Client: The target is a BLUF domain-containing protein from Hymenobacter: MKTYRLIYASTAARPLGPAEFERLLMQARIYNFSEGIGGLLLRAGGQFLEVLEGPEPAVAALYARIAADPRHVAVHTLEAAAVRGPLFRAASLGFAEVEPAALGRLTAYLDPAHRRALLPQGYDEQEIIADLLLEFVELHCPHVLGQPGDGAATYPQRSQYV

The starting nanobody, numbered sequentially along its chain: QVQLQESGGGLVQAGGSLRLSCAAAGRLSSNILMGWFRQAPGKEREFVGTMSWSGDLTYYADSVKGRFIISRDNAKNTVYLQMNSLKPEDTAVYYCAALDYESVRGGFKEYWGQGTQVTVSS

Predicted structure:
Amino acid sequence: MKTYRLIYASTAARPLGPAEFERLLMQARIYNFSEGIGGLLLRAGGQFLEVLEGPEPAVAALYARIAADPRHVAVHTLEAAAVRGPLFRAASLGFAEVEPAALGRLTAYLDPAHRRALLPQGYDEQEIIADLLLEFVELHCPHVLGQPGDGAATYPQRSQYV
Amino acid sequence: QVQLQESGGGLVQAGGSLRLSCAAAGRLSSNILMGWFRQAPGKEREFVGTMSWSGDLTYYADSVKGRFIISRDNAKNTVYLQMNSLKPEDTAVYYCAALDYESVRGGFKEYWGQGTQVTVSS
Repeated sequence: MKTYRLIYASTAARPLGPAEFERLLMQARIYNFSEGIGGLLLRAGGQFLEVLEGPEPAVAALYARIAADPRHVAVHTLEAAAVRGPLFRAASLGFAEVEPAALGRLTAYLDPAHRRALLPQGYDEQEIIADLLLEFVELHCPHVLGQPGDGAATYPQRSQYV
Repeated sequence: QVQLQESGGGLVQAGGSLRLSCAAAGRLSSNILMGWFRQAPGKEREFVGTMSWSGDLTYYADSVKGRFIISRDNAKNTVYLQMNSLKPEDTAVYYCAALDYESVRGGFKEYWGQGTQVTVSS
């Protein structure tokens, strides 16, 4: 089964209070759980970057809902492609608050124009994107990768999403 | 340190009802999602339904909407799946799953039960 990855950036339309953001995040986690979508949401002040991975129809439907959400603006796609395999646990959504400068650099590196200008031929864009995301996570927010629960085989279903 | 145990599976005639339970043993956070999945022989696992810890957000697969009802007992860390108007195509192993996010900004842990068989005869 092919995994589809979509990465977008956006800006909050207004400040979100802590309770409102917690509810937004829980709703997103329920949706990901129900659709087998894995992902990562990064926030720095009013800036967002999100990675969605899963079946293409499910990811496309989710992104359409996200793009229509009035709680953010300037939604723009950084990547949308079938990929060899997921980076994030299926049916989950990791979240981290990160430094604005770090998020800005990641967003800039993921920009398709930046990638095309630097690596015009023969380079595997999916590998670059995966390396950028994983390096960022390891440096700034390794907890978003999640963990299997205590005890053996509490995570036996991972292969069903690859 | 959390274990999920499903119970309540069995054999039932089409049109009948069955109630599954999923008890979580261990310490769980208030940011846990618990829900139900199922897998028929030779098919991929599919989502059945879930609810938020508060119980105010529920979500069901279209194939079971209106027939299945999720409820929970927070004091017992138990989620229930009431299955009504059962059809032969509901035959599957039913799994309880939990994602324990610990806190909004923390990490998370994933747990799965061993499953309980539900067989619906025509």

Where does it sit?

Consultant: CDR1, CDR2 and the framework cover a target helix bearing M26, R29, I30, F33 and S34. CDR3 reaches the target's strand around S92 to F95 and its loop around Q147 to D150. All structures and binding effects here are computed, not measured.

Client: What does D56N/L57Y do in CDR2? D56 forms a salt bridge with target R23, and L57 rests on target I30.

Consultant: Predicted affinity decreases. N56 finds no steady partner, and Y57 lies against target M26 instead. Losing the charge pair may be the cost, though the bulkier tyrosine could contribute. The start remains the parent, the design we build on.

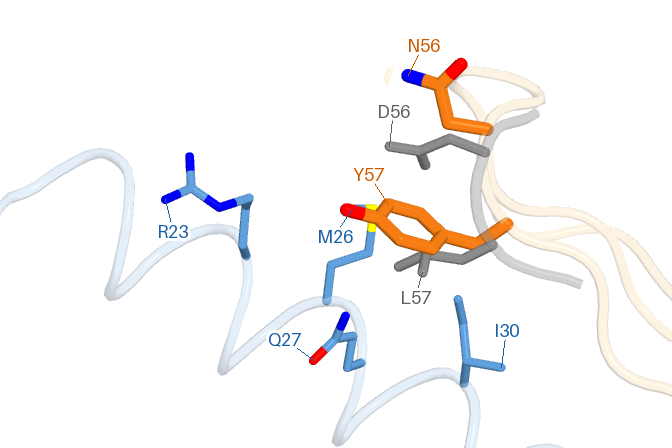
D56N/L57Y near target R23, M26, Q27 and I30, with old side chains gray, new ones orange and target residues blue. These views use one predicted model apiece and draw its polar contacts as dashes; the text counts only contacts that most of the models share.

Client: And R105Y/Y111Q in CDR3? R105 touches target F95 close to target R43, while Y111 leans on target G149.

Consultant: Predicted affinity increases, making this the parent. Y105 packs against target F21, E22 and F95. Q111 keeps G149 and hydrogen-bonds to the target's D150 backbone. An aromatic ring probably suits that greasy patch better than a positive charge beside R43, but either swap could be helping.

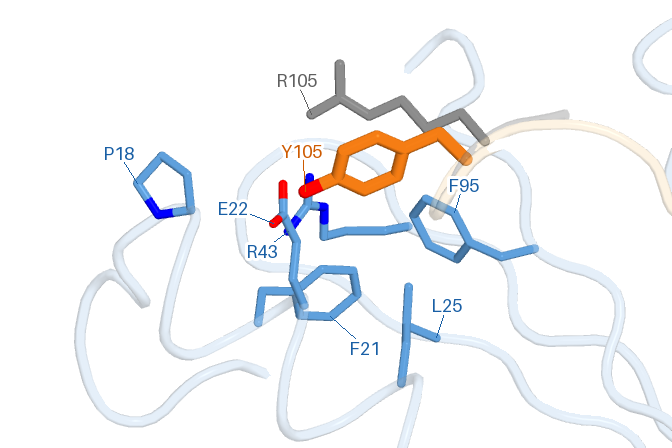
R105Y among target P18, F21, E22, L25, R43 and F95.

Client: L33E/Y105V changes that tyrosine, along with the CDR1 leucine lying on target M26, R29 and I30.

Consultant: Predicted affinity decreases sharply, and the binder has no reliable placement. Glutamate brings charge to a largely nonpolar helix face, and valine probably cannot fill the ring's space. The parent stays.

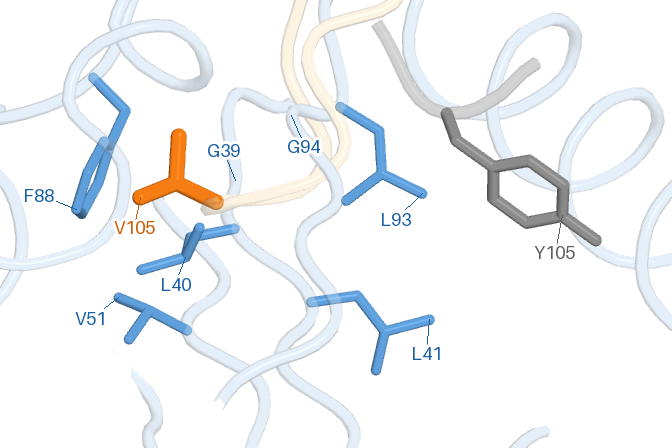
Y105V overlaid on the parent's pose, with target G39, L40, L41, V51, F88, L93 and G94.

Client: What about L57D/V104S? L57 touches target I30. In CDR3, V104 touches target E22, and its backbone hydrogen-bonds to target R29.

Consultant: Predicted affinity is about unchanged, so neither swap is kept. D57 and S104 preserve those contacts, suggesting that neither position needs a hydrophobic side chain. A backbone bond can survive a change of side chain.

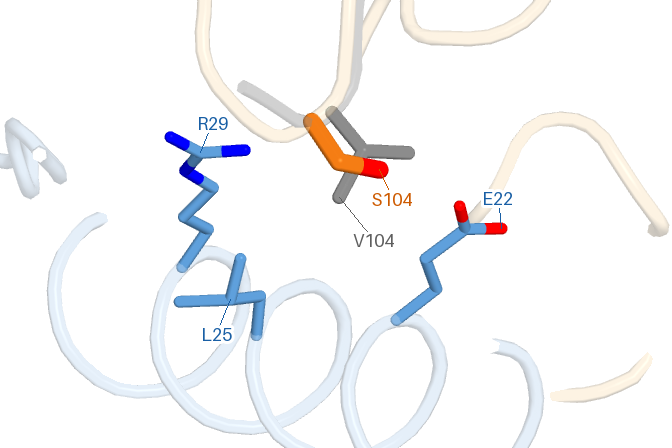
V104S beside target E22, L25 and R29.

Client: In CDR1, N31 only grazes target M26, and G35 hardly reaches target F33. How does N31E/G35D fare?

Consultant: There is a large decrease in predicted affinity, with no dependable pose, and the pair is dropped. Light contact need not mean spare room: aspartate may crowd F33 while burying a charge.

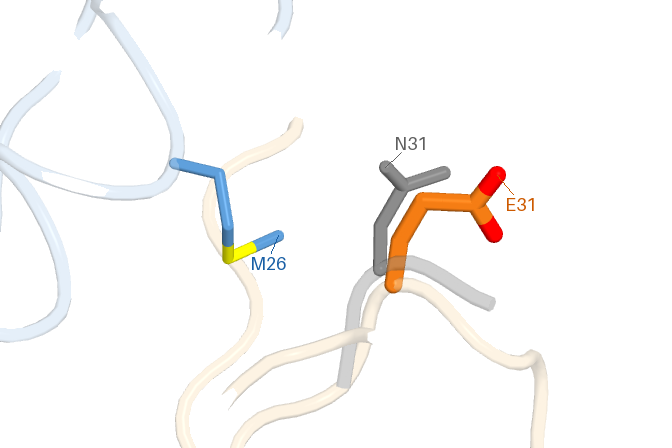
N31E overlaid on the parent's pose, near target M26.

Client: Take G107Q/E110R in CDR3. G107 brushes target H143. E110 forms a salt bridge with target R89 and pairs its backbone with target Q147 and G149.

Consultant: Predicted affinity decreases steeply, and the complex becomes uncertain, so the parent holds. Arginine would probably repel R89, and replacing glycine may also strain the loop.

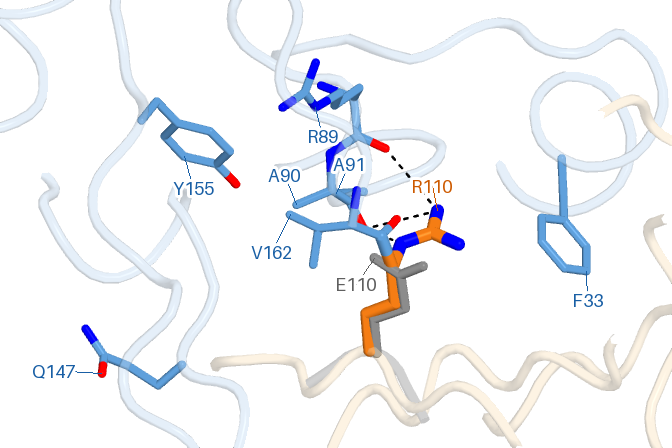
E110R with target F33, R89, A90, A91, Q147, Y155 and V162.

Client: How about N31G/Y101R? N31 has that faint contact with M26. Y101, in CDR3, lies against target R29 and hydrogen-bonds to the target's L93 backbone.

Consultant: This design is set aside with a large decrease in predicted affinity and no convincing pose. Arginine at 101 would put a like charge beside R29, a plausible cause, though glycine could also loosen CDR1.

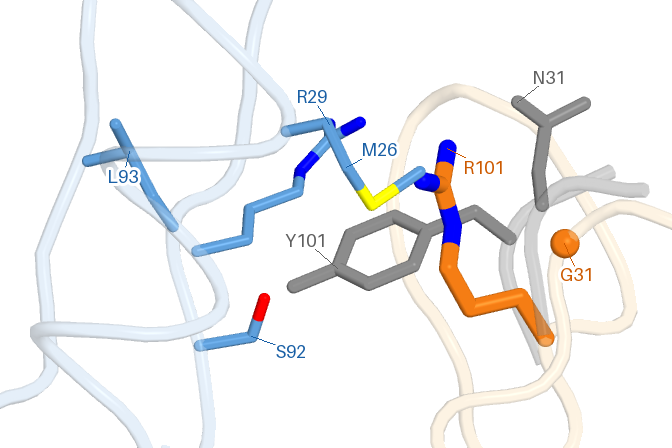
N31G/Y101R near target M26, R29, S92 and L93.

Client: What happens with Y59S/F108H? Y59 in CDR2 covers target S34. F108 in CDR3 nestles among target R89, S92, L145 and G146, pairing backbones with Q147.

Consultant: Predicted affinity decreases, and the parent stands. S59 only skims target I30 and S34. H108 retains S92 and the backbone bond but loses its other packing, and binder Y105 slips off target F21. The smaller, more polar ring probably fills its niche less well.

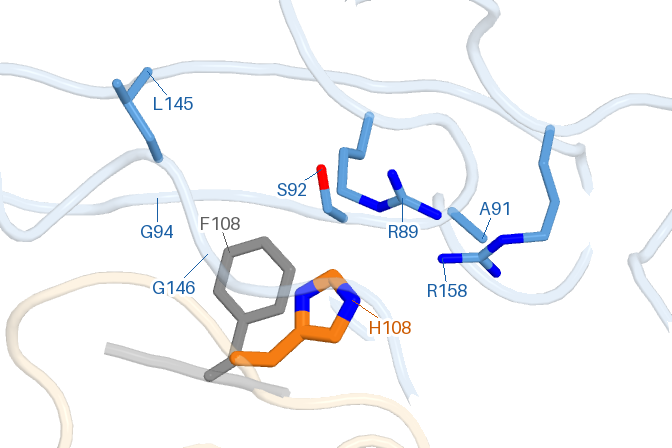
F108H with target R89, A91, S92, G94, L145, G146 and R158.

Client: And A97L/K109N, both in CDR3? A97 scarcely meets target F33, and K109 rests on target Q147.

Consultant: Predicted affinity holds roughly level, so neither carries forward. L97 now packs against F33, while N109 largely lets go of Q147. The effects may cancel, or both may be small.

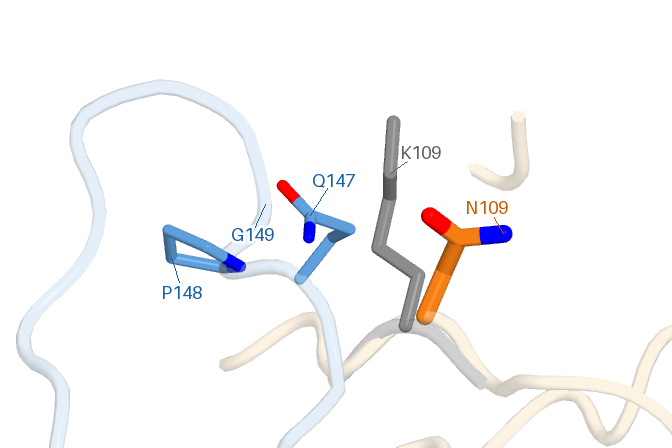
K109N beside target Q147, P148 and G149.

Client: Y101L/V104I changes the tyrosine that holds target R29 and L93, and the valine against target E22 and R29.

Consultant: Predicted affinity decreases greatly, leaving no trustworthy pose, and we keep the parent. Leucine has neither the flat ring nor the hydroxyl, which seems the likelier problem, but isoleucine's extra bulk may matter too.

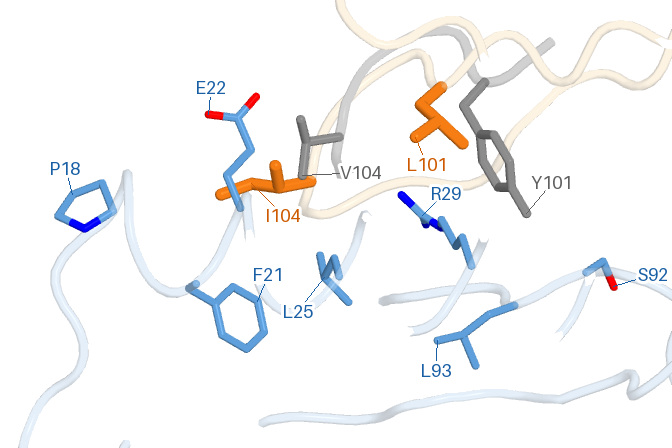
Y101L/V104I with target P18, F21, E22, L25, R29, S92 and L93.

Client: What of Y59V/V104P? Again, Y59 covers target S34, and V104 meets target E22 and R29.

Consultant: Here predicted affinity increases, and this becomes the parent. P104 keeps the E22 contact and the backbone bond to R29, while V59 only brushes I30 and S34. Binder L33 gains contact with target F33, but that also occurs in designs that do not improve. The contacts leave the gain unexplained, though proline may steady CDR3 in its bound shape.

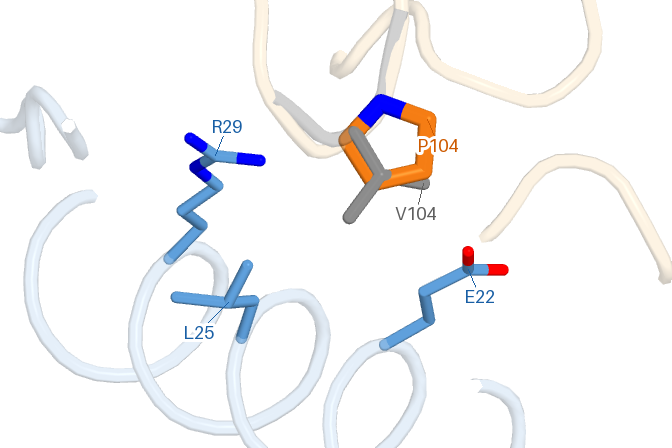
V104P beside target E22, L25 and R29.

Client: Now L33V/M51Q. L33 spans target M26, R29, I30 and F33, while M51 in CDR2 has no steady target contact.

Consultant: An increase in predicted affinity makes this the parent. V33 touches just I30 and F33, Q51 grazes I30, and binder T50 now packs on I30 too. A shorter nonpolar side chain may let the helix settle closer, although the swaps cannot be credited separately.

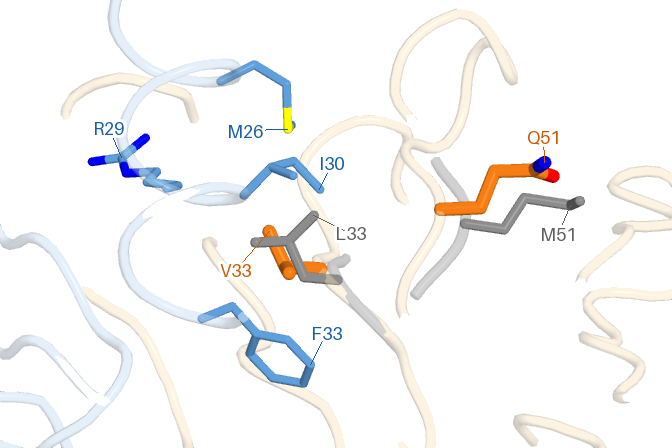
L33V/M51Q near target M26, R29, I30 and F33.

Client: How does G35V/Y105H go? G35 sits just off target F33. Y105 now packs against target F21, E22, L25 and F95, hydrogen-bonding to E22 and, through its backbone, to H143.

Consultant: Predicted affinity decreases heavily, with no clear pose, so both are discarded. Valine may crowd a spot that suits glycine, and histidine probably cannot match tyrosine's reach and nonpolar surface.

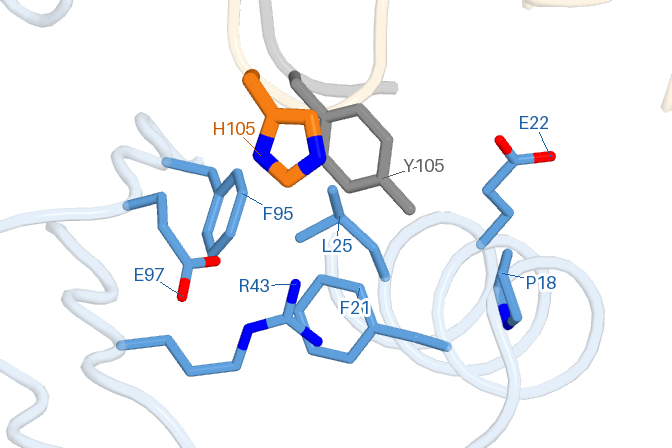
Y105H among target P18, F21, E22, L25, R43, F95 and E97.

Client: And L99F/Y105R? L99 in CDR3 touches target F33 and S92, and Y105 fills the patch just described.

Consultant: The decrease in predicted affinity is large, and the parent is retained. F99 adds contact with target A91. R105 gains a salt bridge with E22 but loses F21 and L25, and sits near target R43. The new charge pair apparently cannot repay lost packing and repulsion, though F99 may share the blame.

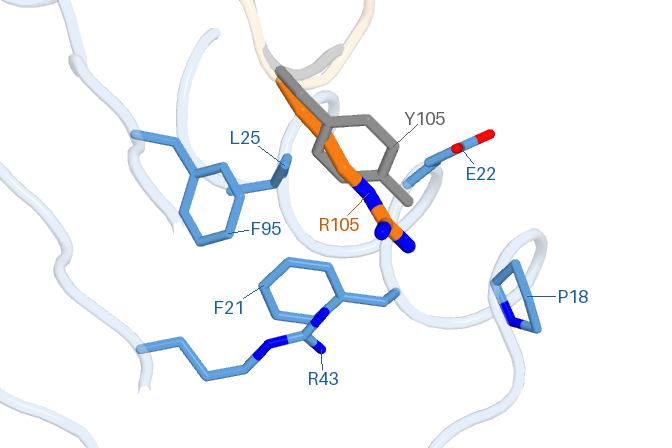
Y105R among target P18, F21, E22, L25, R43 and F95.

Client: What about G35F/Y101F? G35 barely reaches target F33, and Y101 lies on target R29 while bonding to the L93 backbone.

Consultant: Predicted affinity decreases by a wide margin, so the parent stays. The binder adopts a different pose, with F35 on target I30, F33 and S34, and F101 on M26 and R29 without the L93 bond. Bulk at 35 may displace the binder, and the missing hydroxyl may remove an anchor.

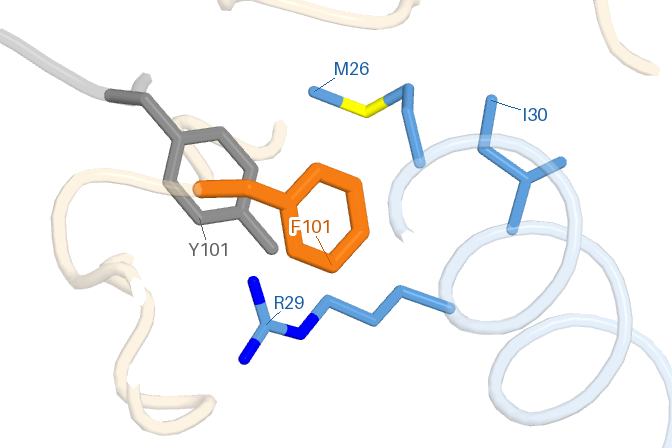
Y101F near target M26, R29 and I30, with the parent overlaid on the new pose.

Client: Consider Y105R/F108R. Y105 occupies the target's patch around F21 and F95, and F108 its niche between R89, S92, L145 and G146.

Consultant: Predicted affinity decreases strongly. R105 sits near target R43, and R108 near target R89. R108 hydrogen-bonds to target S92 and the V144 backbone but loses L145, and binder E110 loses its backbone pairing with Q147 and G149. Repulsion and poorer packing probably outweigh the new bonds, and the parent is unchanged.

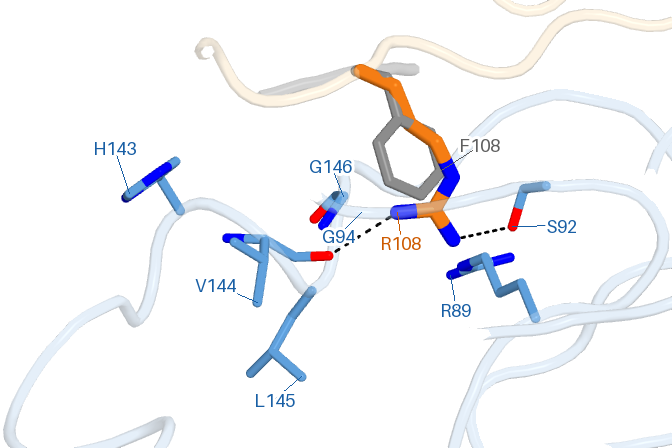
F108R with target R89, S92, G94, H143, V144, L145 and G146.

Client: Which design comes out best overall?

Consultant: The one carrying L33V/M51Q/Y59V/V104P/R105Y/Y111Q. Its predicted affinity is far above the start's, and its modelled interface is confident.

Its sequence is: QVQLQESGGGLVQAGGSLRLSCAAAGRLSSNIVMGWFRQAPGKEREFVGTQSWSGDLTVYADSVKGRFIISRDNAKNTVYLQMNSLKPEDTAVYYCAALDYESPYGGFKEQWGQGTQVTVSS

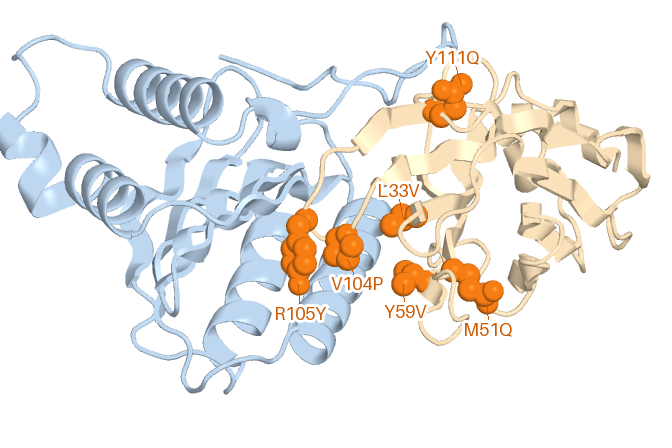
The whole final complex, with the target pale blue, the binder pale orange and side chains that differ from the start as orange spheres.

Client: So what does this target want from a binder?

Consultant: The predictions favor uncharged aromatics in CDR3: Y101 against target R29 and the L93 backbone, Y105 against F21, E22, L25 and F95, and F108 between R89 and L145. They favor E110 facing R89, with binder positions 108 and 110 pairing backbones with the target's loop at Q147 and G149. Around target I30 and F33, they favor a compact nonpolar surface, with valine at binder position 33, glycine at 35 and leucine at 99, backed by framework F37 and F47. Proline suits 104, glutamine suits 111, and D56 seems worth keeping, while 57, 97 and 109 look more tolerant.

They disfavor positive charge near target R29, R43 or R89, acidic residues against the nonpolar helix face, and added bulk at binder position 35. Because swaps come in pairs, each single-position preference remains an inference.